An isoleucine at the center of the binding site on the HD-GYP domain-containing protein from unclassified Oleiphilus meets both the second and third helices of an 82-residue minibinder. Around it lies a largely helical, nonpolar surface, with lysines at one end and an aspartate at the other. All structures and binding effects described here are model predictions, and experiments might show otherwise.

Target sequence: MALTSKVLGEAYGLDRHDVKILYKAAPLHDIGKIAIPDHILNKPGKLTPEEWETMKTHAQIGHDILASSELEVLRAGAVVSVGHHENWDGSGYPKGIAGENIPIFARIAALADVFDALINKRSYKHAWDIEDVRKFFVEMNGVKFQPELVDLLFENEAKLLEIQRAYPD

Starting binder sequence: SDDDEAEEERRIRELRRELRARMRAVKRAAGSMSPAAVDRALFAILLNLLRRLVQKDSGSVMEAVTEFVREARETRREIEAQ

Here is the predicted structure of the unmutated complex.
Amino acid sequence: MALTSKVLGEAYGLDRHDVKILYKAAPLHDIGKIAIPDHILNKPGKLTPEEWETMKTHAQIGHDILASSELEVLRAGAVVSVGHHENWDGSGYPKGIAGENIPIFARIAALADVFDALINKRSYKHAWDIEDVRKFFVEMNGVKFQPELVDLLFENEAKLLEIQRAYPD
Amino acid sequence: SDDDEAEEERRIRELRRELRARMRAVKRAAGSMSPAAVDRALFAILLNLLRRLVQKDSGSVMEAVTEFVREARETRREIEAQ
């Protein structure tokens, strides 16, 4: 996730300082999961609506843990935490903000998180074929993800796949 | 330099030991604490150690960030199991 975010940040045109901050902040995106009860966090099946509401709180909790710091990396981590589940079309959480109202670090980290999750094996699940991954990002273009970032993902796909082969989860 | 890298690795190991010791102390005290008080203590410890950890710019720091978050989550899970 951190290396994928770095590649996309560089391709998007973030300056060297911002790329470095994004790279360091990206691993903090799910810090709020520390507050999610284990029986919800690790539930093997579907969450109930009430459990889902509890799970969604990790975004705001992660922000609240990190936002009091004066250190730029931790403040960026707060931004990524609260924003990485917002969707480009405004259908996300916790605030339902849309488009460029979502901070750029959060937009990049959200895409990077999903890409890495789909490409990597998860327990007994198979990693997705690259063709299915491409199809997913085409379907979610302008829905979950900013169109320009989806374009950059495809333009840098070979580099990103090399990263996944070199640094598997 | 090699000396700088070795010094940073020793610093990270020292911070890791401090994190574990403080997490164990919360775990021992958890029976006399509300769940909210446990969370506040764990979050305060984690934030303090993360601030000290991320002041240096290195690849080893990034691996340690992930580890520190995992340690705190595991401590909370163990407290819930008590």

That isoleucine, target Ile34, initially touches binder Phe43, Ala72, Arg73 and Arg76. Binder Leu46 and Val69 cover target Ile31, while binder Asp57 pairs with target Lys20 and Lys24. Every mutation is in the binder, and each variant is built on and compared with the baseline, the best design up to that point.

## Variant 1: position 47

Mutating leucine 47 to proline greatly weakens predicted binding. Binder Leu47 only grazes target Ile65, Leu66 and Leu74, yet the variant cannot be placed reliably on the target. Proline lacks the backbone hydrogen-bond donor that a helix relies on, so distortion of helix 2 is a likely cause.

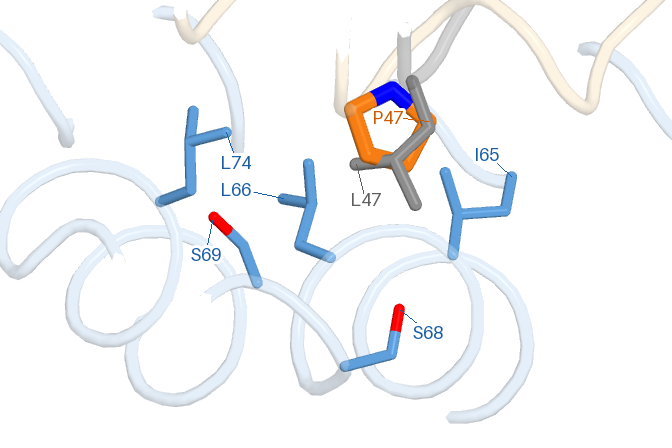
Leucine 47 to proline, with the old side chain in gray, the new one in orange, and target Ile65, Leu66, Ser68, Ser69 and Leu74 in blue. Dashes in these pictures mark polar contacts in a single prediction; some don't hold up in repeat predictions, and the text doesn't count them.

## Variant 2: positions 46 and 51

The binder is changed by leucine 46 to phenylalanine and arginine 51 to isoleucine, and predicted binding is severely impaired. In the baseline, Leu46 rests on target Ile31, and Arg51 on target Leu71 and Leu74. No dependable complex emerges for the variant, so crowding by the ring cannot be distinguished from loss of the arginine's reach.

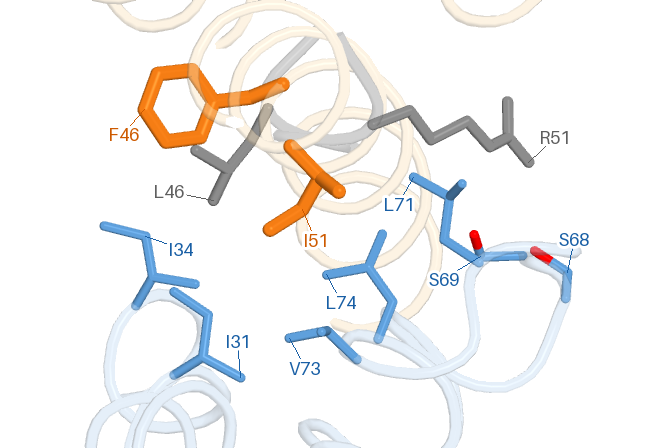
Leucine 46 to phenylalanine and arginine 51 to isoleucine, with target Ile31, Ile34, Leu71 and Leu74.

## Variant 3: positions 69 and 72

The computed outcome for valine 69 to methionine with alanine 72 to tyrosine is a large loss against the baseline. The original compact side chains sit against target Ile31 and Ile34, respectively. The variant has no convincing binding mode, perhaps because larger residues hold helix 3 away from these isoleucines.

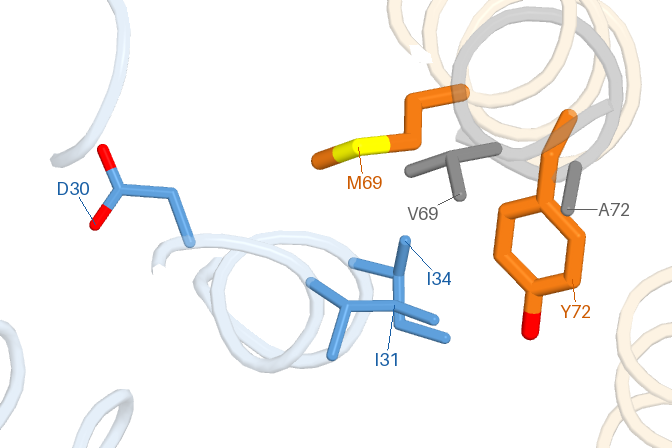
Valine 69 to methionine and alanine 72 to tyrosine, with target Asp30, Ile31 and Ile34.

## Variant 4: position 39

Predicted binding by the aspartate 39 to leucine variant far surpasses that of the baseline. The aspartate has no persistent target contact, whereas leucine packs against target Ile34 and Ala35. Binder Leu47 also engages target Ile65, although binder Arg51 leaves target Leu74. The gain plausibly comes from covering a nonpolar patch that a carboxylate, which is costly to remove from water, suits poorly. This mutation is carried forward.

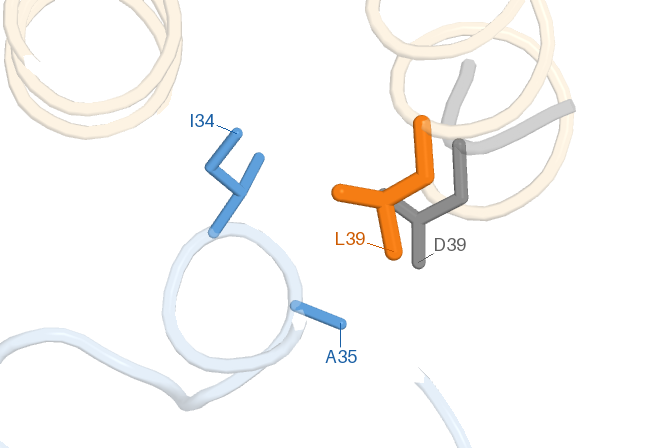
Aspartate 39 to leucine, with target Ile34 and Ala35.

## Variant 5: positions 54 and 69

Valine 54 to leucine with valine 69 to isoleucine is expected to improve binding. Binder residue 54 keeps its backbone hydrogen bond to target Lys24 and trades packing on target Leu74 for packing on that lysine. Binder residue 69 shifts from target Ile31 to Leu28, while binder Phe43 picks up Ile31. One extra carbon at each position may fill the interface better, though neither mutation is tested alone. Both enter the baseline.

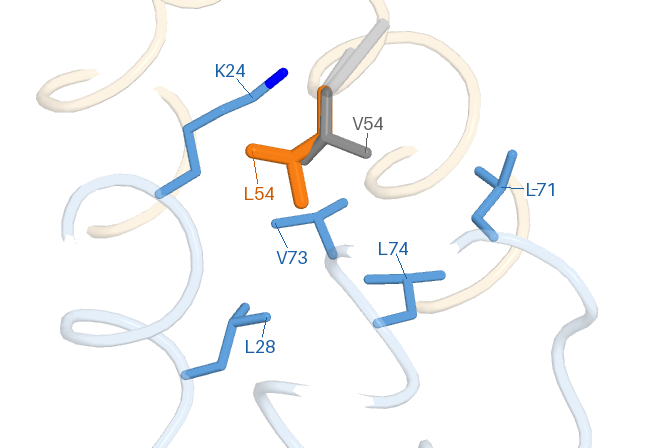
Valine 54 to leucine, with target Lys24, Leu28, Val73 and Leu74.

## Variant 6: positions 43 and 50

The variant combining phenylalanine 43 to leucine and leucine 50 to phenylalanine loses predicted affinity. Binder Leu43 retains target Ile34 and Ile65 but gives up Ile31 and Ala35. Binder Phe50 reaches target Leu28, but binder Leu46 and Glu80 lose their hold on target Ile31 and Asp38, respectively. The relocated ring may unsettle the surrounding fit, and the pair is dropped.

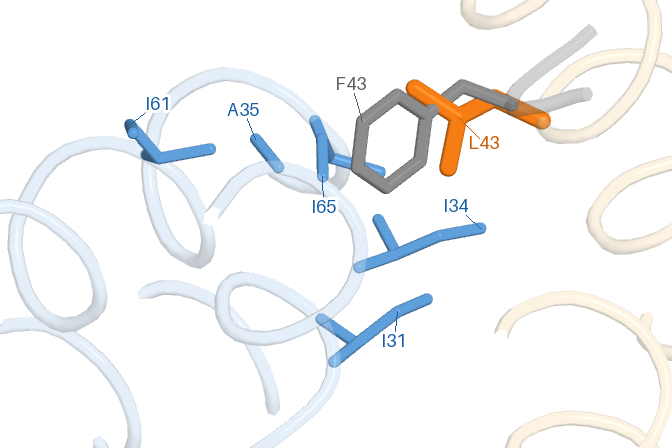
Phenylalanine 43 to leucine, with target Ile31, Ile34, Ala35 and Ile65.

## Variant 7: positions 47 and 62

Leucine 47 to tryptophan with methionine 62 to leucine sharply weakens modelled binding. Binder Leu47 lies lightly against target Ile65 and Leu74, and binder Met62 packs against target Tyr23 and Lys24. The variant's placement is unreliable. The indole may be too bulky, or the branched leucine may fit less well than flexible methionine.

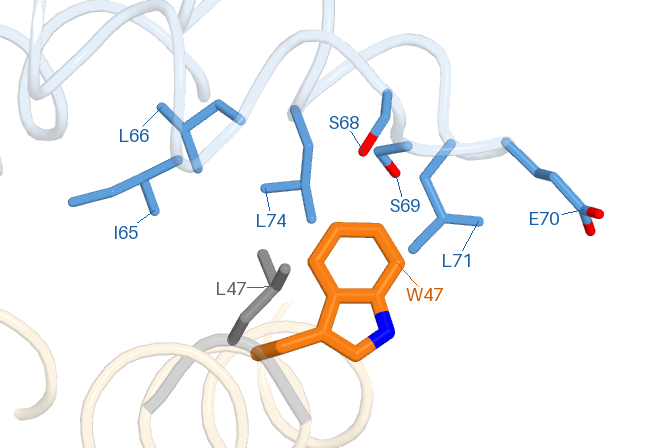
Leucine 47 to tryptophan, with target Ile65, Leu66, Ser68 and Leu74.

## Variant 8: positions 43, 56 and 59

The binder receives phenylalanine 43 to isoleucine, lysine 56 to glycine and glycine 59 to proline, and predicted binding is enhanced. Binder Ile43 keeps target Ile34 and Ile65, and loop residue 56 still only brushes target Lys24. Binder Pro59 adds a contact with target Tyr167, while binder Met62 and Val65 settle onto target Pro27. Proline is often tolerated near the start of a helix and may steady helix 3, but the individual contributions are unresolved. All three mutations are carried forward.

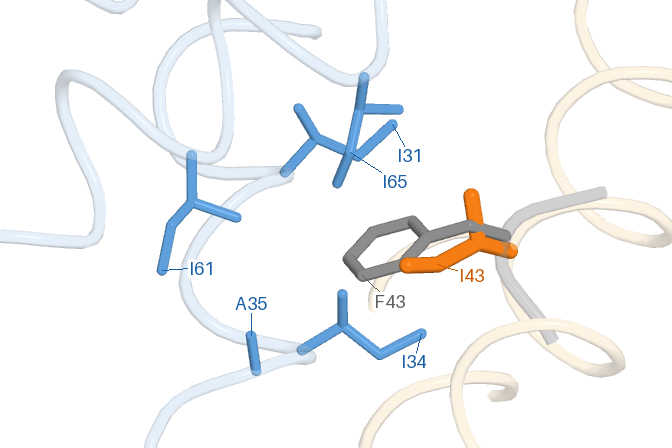
Phenylalanine 43 to isoleucine, with target Ile31, Ile34, Ala35 and Ile65.

## Variant 9: positions 50 and 76

Relative to the baseline, leucine 50 to glutamate with arginine 76 to methionine gives a large predicted loss. Binder Leu50 lies beside target Leu28 and Ile31, where a charge would probably be costly to bury. Methionine also cannot reproduce the hydrogen bonds from binder Arg76 to the backbone of target Ile34 and Ile36. Without a trustworthy complex, both explanations remain tentative.

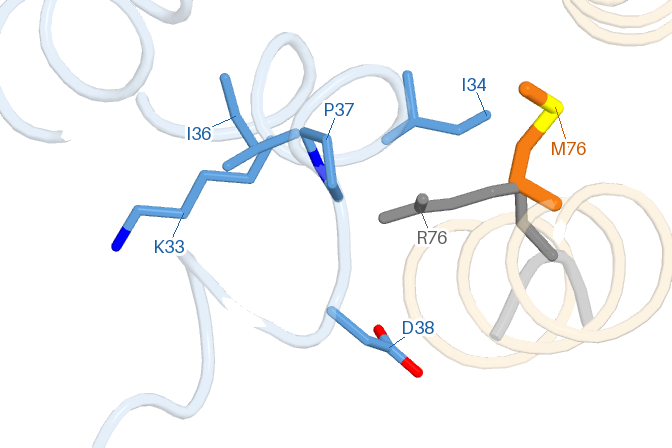
Arginine 76 to methionine, with target Lys33, Ile34, Ile36 and Asp38.

## Variant 10: position 80

Computed binding by the glutamate 80 to aspartate variant resembles that of the baseline. The shorter side chain loses the hydrogen bond to the backbone of target Asp38, suggesting that this peripheral bond contributes little. The baseline keeps glutamate.

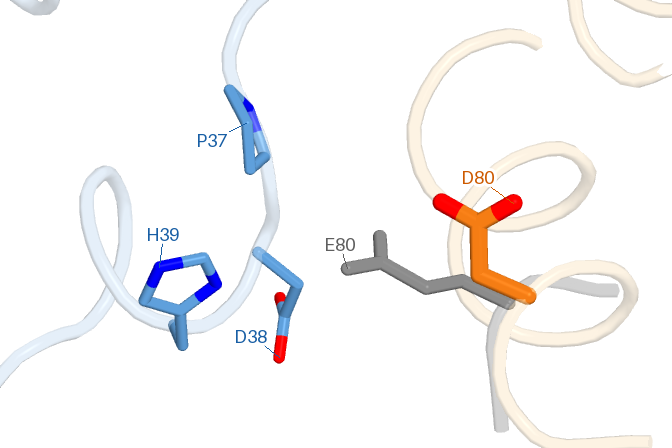
Glutamate 80 to aspartate, with target Pro37, Asp38 and His39.

## Variant 11: positions 43 and 80

Isoleucine 43 to tryptophan with glutamate 80 to histidine is expected to impair binding. Tryptophan contacts the same target residues, Ile34 and Ile65, so its bulk brings no new partner. Histidine makes no lasting contact, and binder Arg77 loses its salt bridge to target Asp38, which may contribute to the decline.

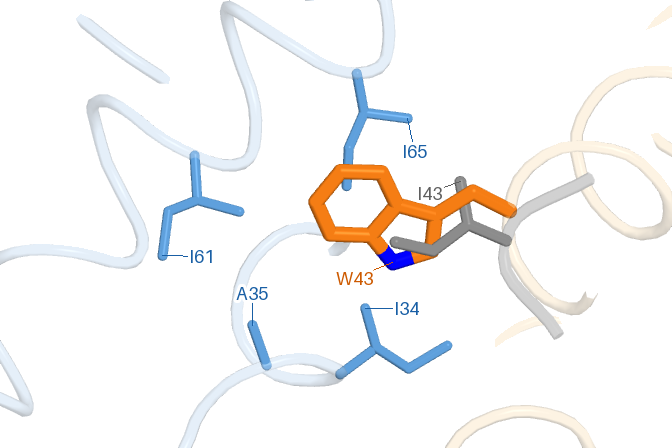
Isoleucine 43 to tryptophan, with target Ile34, Ala35, Ile61 and Ile65.

## Variant 12: positions 62, 72 and 80

The variant carrying methionine 62 to isoleucine, alanine 72 to tryptophan and glutamate 80 to phenylalanine loses much of its predicted affinity. Binder Ile62 gives up target Ala2 and Lys24, and binder Phe80 finds no stable partner. Binder Trp72 packs against target Ile34, but binder Leu39 comes off Ile34 and Ala35. The indole may gain its contact at the expense of a more valuable one.

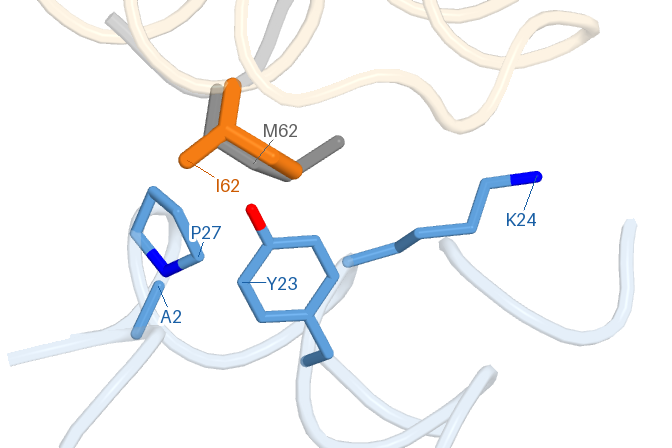
Methionine 62 to isoleucine, with target Ala2, Tyr23, Lys24 and Pro27.

## Variant 13: positions 56, 72 and 76

Together, glycine 56 to aspartate, alanine 72 to tryptophan and arginine 76 to tyrosine greatly weaken predicted binding. Binder Asp56 remains marginal to the interface, and binder Tyr76 lacks the arginine's hydrogen bonds to the target backbone. Binder Trp72 again occupies target Ile34, which binder Leu39 and Ile43 both lose. The recurrence supports crowding at position 72, without isolating it.

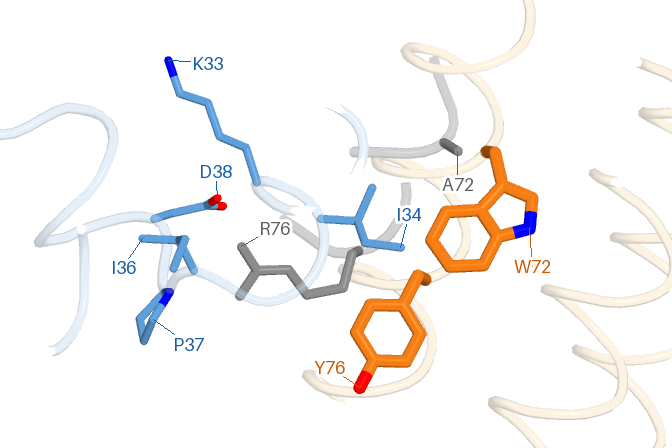
Alanine 72 to tryptophan and arginine 76 to tyrosine, with target Lys33, Ile34 and Ile36.

## Variant 14: positions 46 and 55

The binder is changed by leucine 46 to phenylalanine and glutamine 55 to glutamate, and modelled binding is strongly impaired. Binder Phe46 still meets target Ile31, while residue 55 loses its faint contact with target Lys24. Binder Leu50 replaces Leu54 on target Leu28, and binder Met62 and Val65 leave target Pro27. The larger ring may shift how both helices sit.

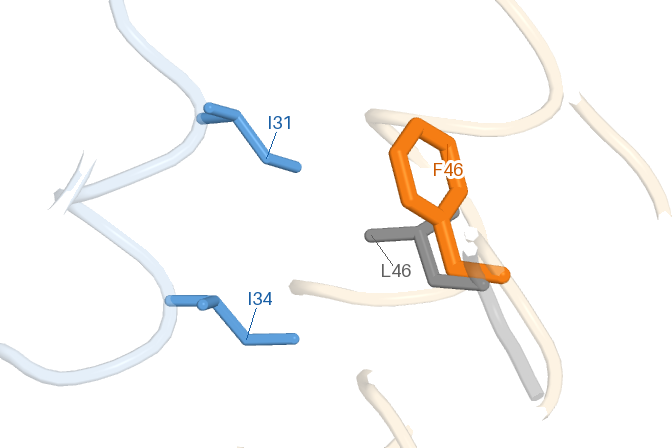
Leucine 46 to phenylalanine, with target Ile31 and Ile34.

## Variant 15: positions 9, 59 and 65

The predicted outcome for glutamate 9 to arginine, proline 59 to leucine and valine 65 to alanine is little net change from the baseline. Binder residue 9 stays off the interface. Binder Leu59 keeps target Tyr167 and adds target Leu3 and a backbone hydrogen bond to target Tyr23, while binder Ala65 still reaches target Pro27. Reduced packing around target Lys24 may offset the additions. None of the mutations is retained.

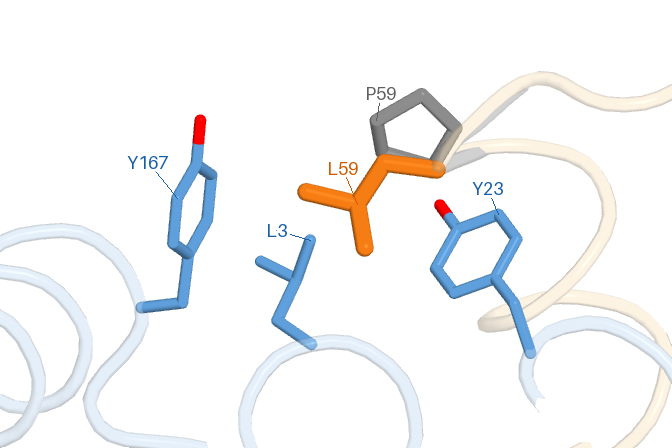
Proline 59 to leucine, with target Leu3, Tyr23 and Tyr167.

## Variant 16: positions 51, 76 and 77

With arginine 51 to alanine, arginine 76 to tryptophan and arginine 77 to lysine, predicted binding stays close to that of the baseline. Binder Ala51 scarcely reaches target Leu71 and Trp76 forfeits the bonds to the target backbone, but Lys77 preserves the salt bridge to target Asp38. Binder Arg73 gains its own bridge to Asp38 and a hydrogen bond to the backbone of target Lys33, possibly compensating. The baseline is unchanged.

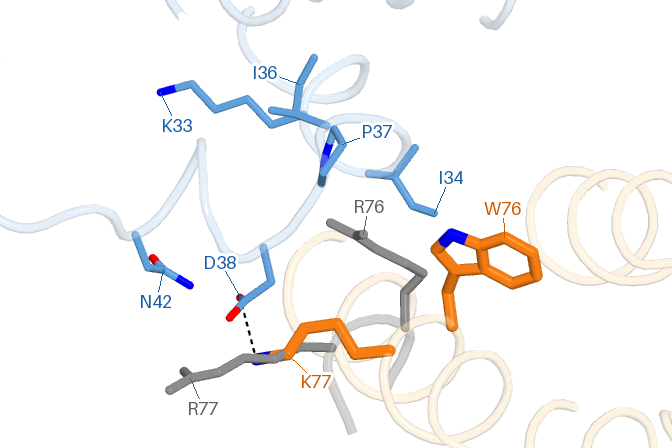
Arginine 76 to tryptophan and arginine 77 to lysine, with target Lys33, Ile34, Ile36 and Asp38.

## Variant 17: positions 55 and 72

Glutamine 55 to arginine with alanine 72 to lysine is expected to impair binding severely. The original residues only skim target Lys24 and Ile34, respectively, and the variant yields no reliable complex from which to read contacts. Arginine may be repelled by target Lys24, or the long, charged lysine may be unwelcome beside target Ile34.

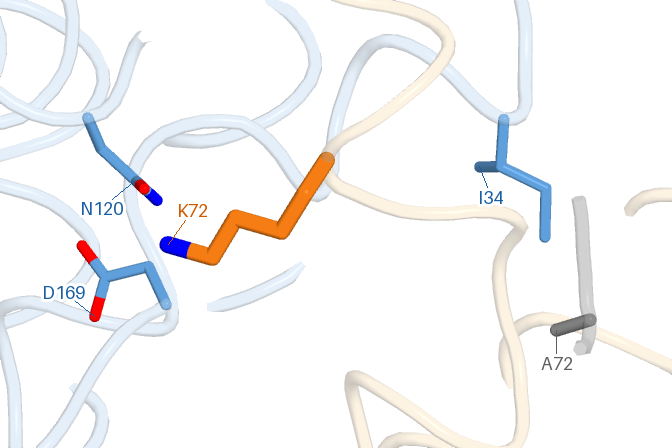
Alanine 72 to lysine, with the variant laid onto the baseline's pose and target Ile34, Asn120 and Asp169 drawn.

## The final design

The best design is variant 8, whose predicted binding is far better than that of the starting binder. It carries aspartate 39 to leucine, phenylalanine 43 to isoleucine, valine 54 to leucine, lysine 56 to glycine, glycine 59 to proline and valine 69 to isoleucine.

Final binder sequence: SDDDEAEEERRIRELRRELRARMRAVKRAAGSMSPAAVLRALIAILLNLLRRLLQGDSPSVMEAVTEFIREARETRREIEAQ

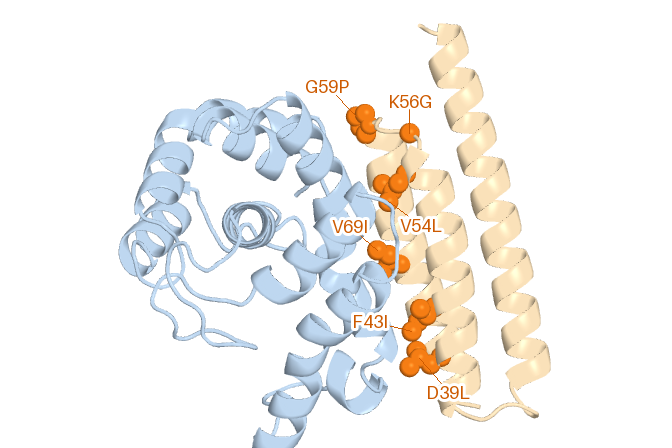
The final complex, with the target in pale blue, the binder in pale orange and the side chains that differ from the start as orange spheres.

The predictions favor medium-sized aliphatic side chains across the target's nonpolar surface. The clearest case is binder Leu39 on target Ile34 and Ala35, the only gain traced to a single mutation. Binder Ile43, Leu46, Leu47 and Ile69 extend this cover over target Leu28, Ile31, Ile34 and Ile65. Binder Leu54, Met62 and Val65 continue it to target Lys24 and Pro27, and either proline or leucine at binder position 59 reaches target Tyr167.

At the edges, the favored design matches charges, with binder Asp57 against target Lys20 and a basic residue at binder position 77 against target Asp38. Binder Arg73 and Arg76 also engage the region around target Ile34, although Arg76, like binder Arg51 and Glu80, appears replaceable in some settings.

The predictions disfavor proline at binder position 47, within helix 2. On the less direct evidence of combined mutations, they also favor keeping alanine at binder position 72 and avoiding tryptophan at 43, aromatic rings at 46, 47 and 50, and a charge at 50.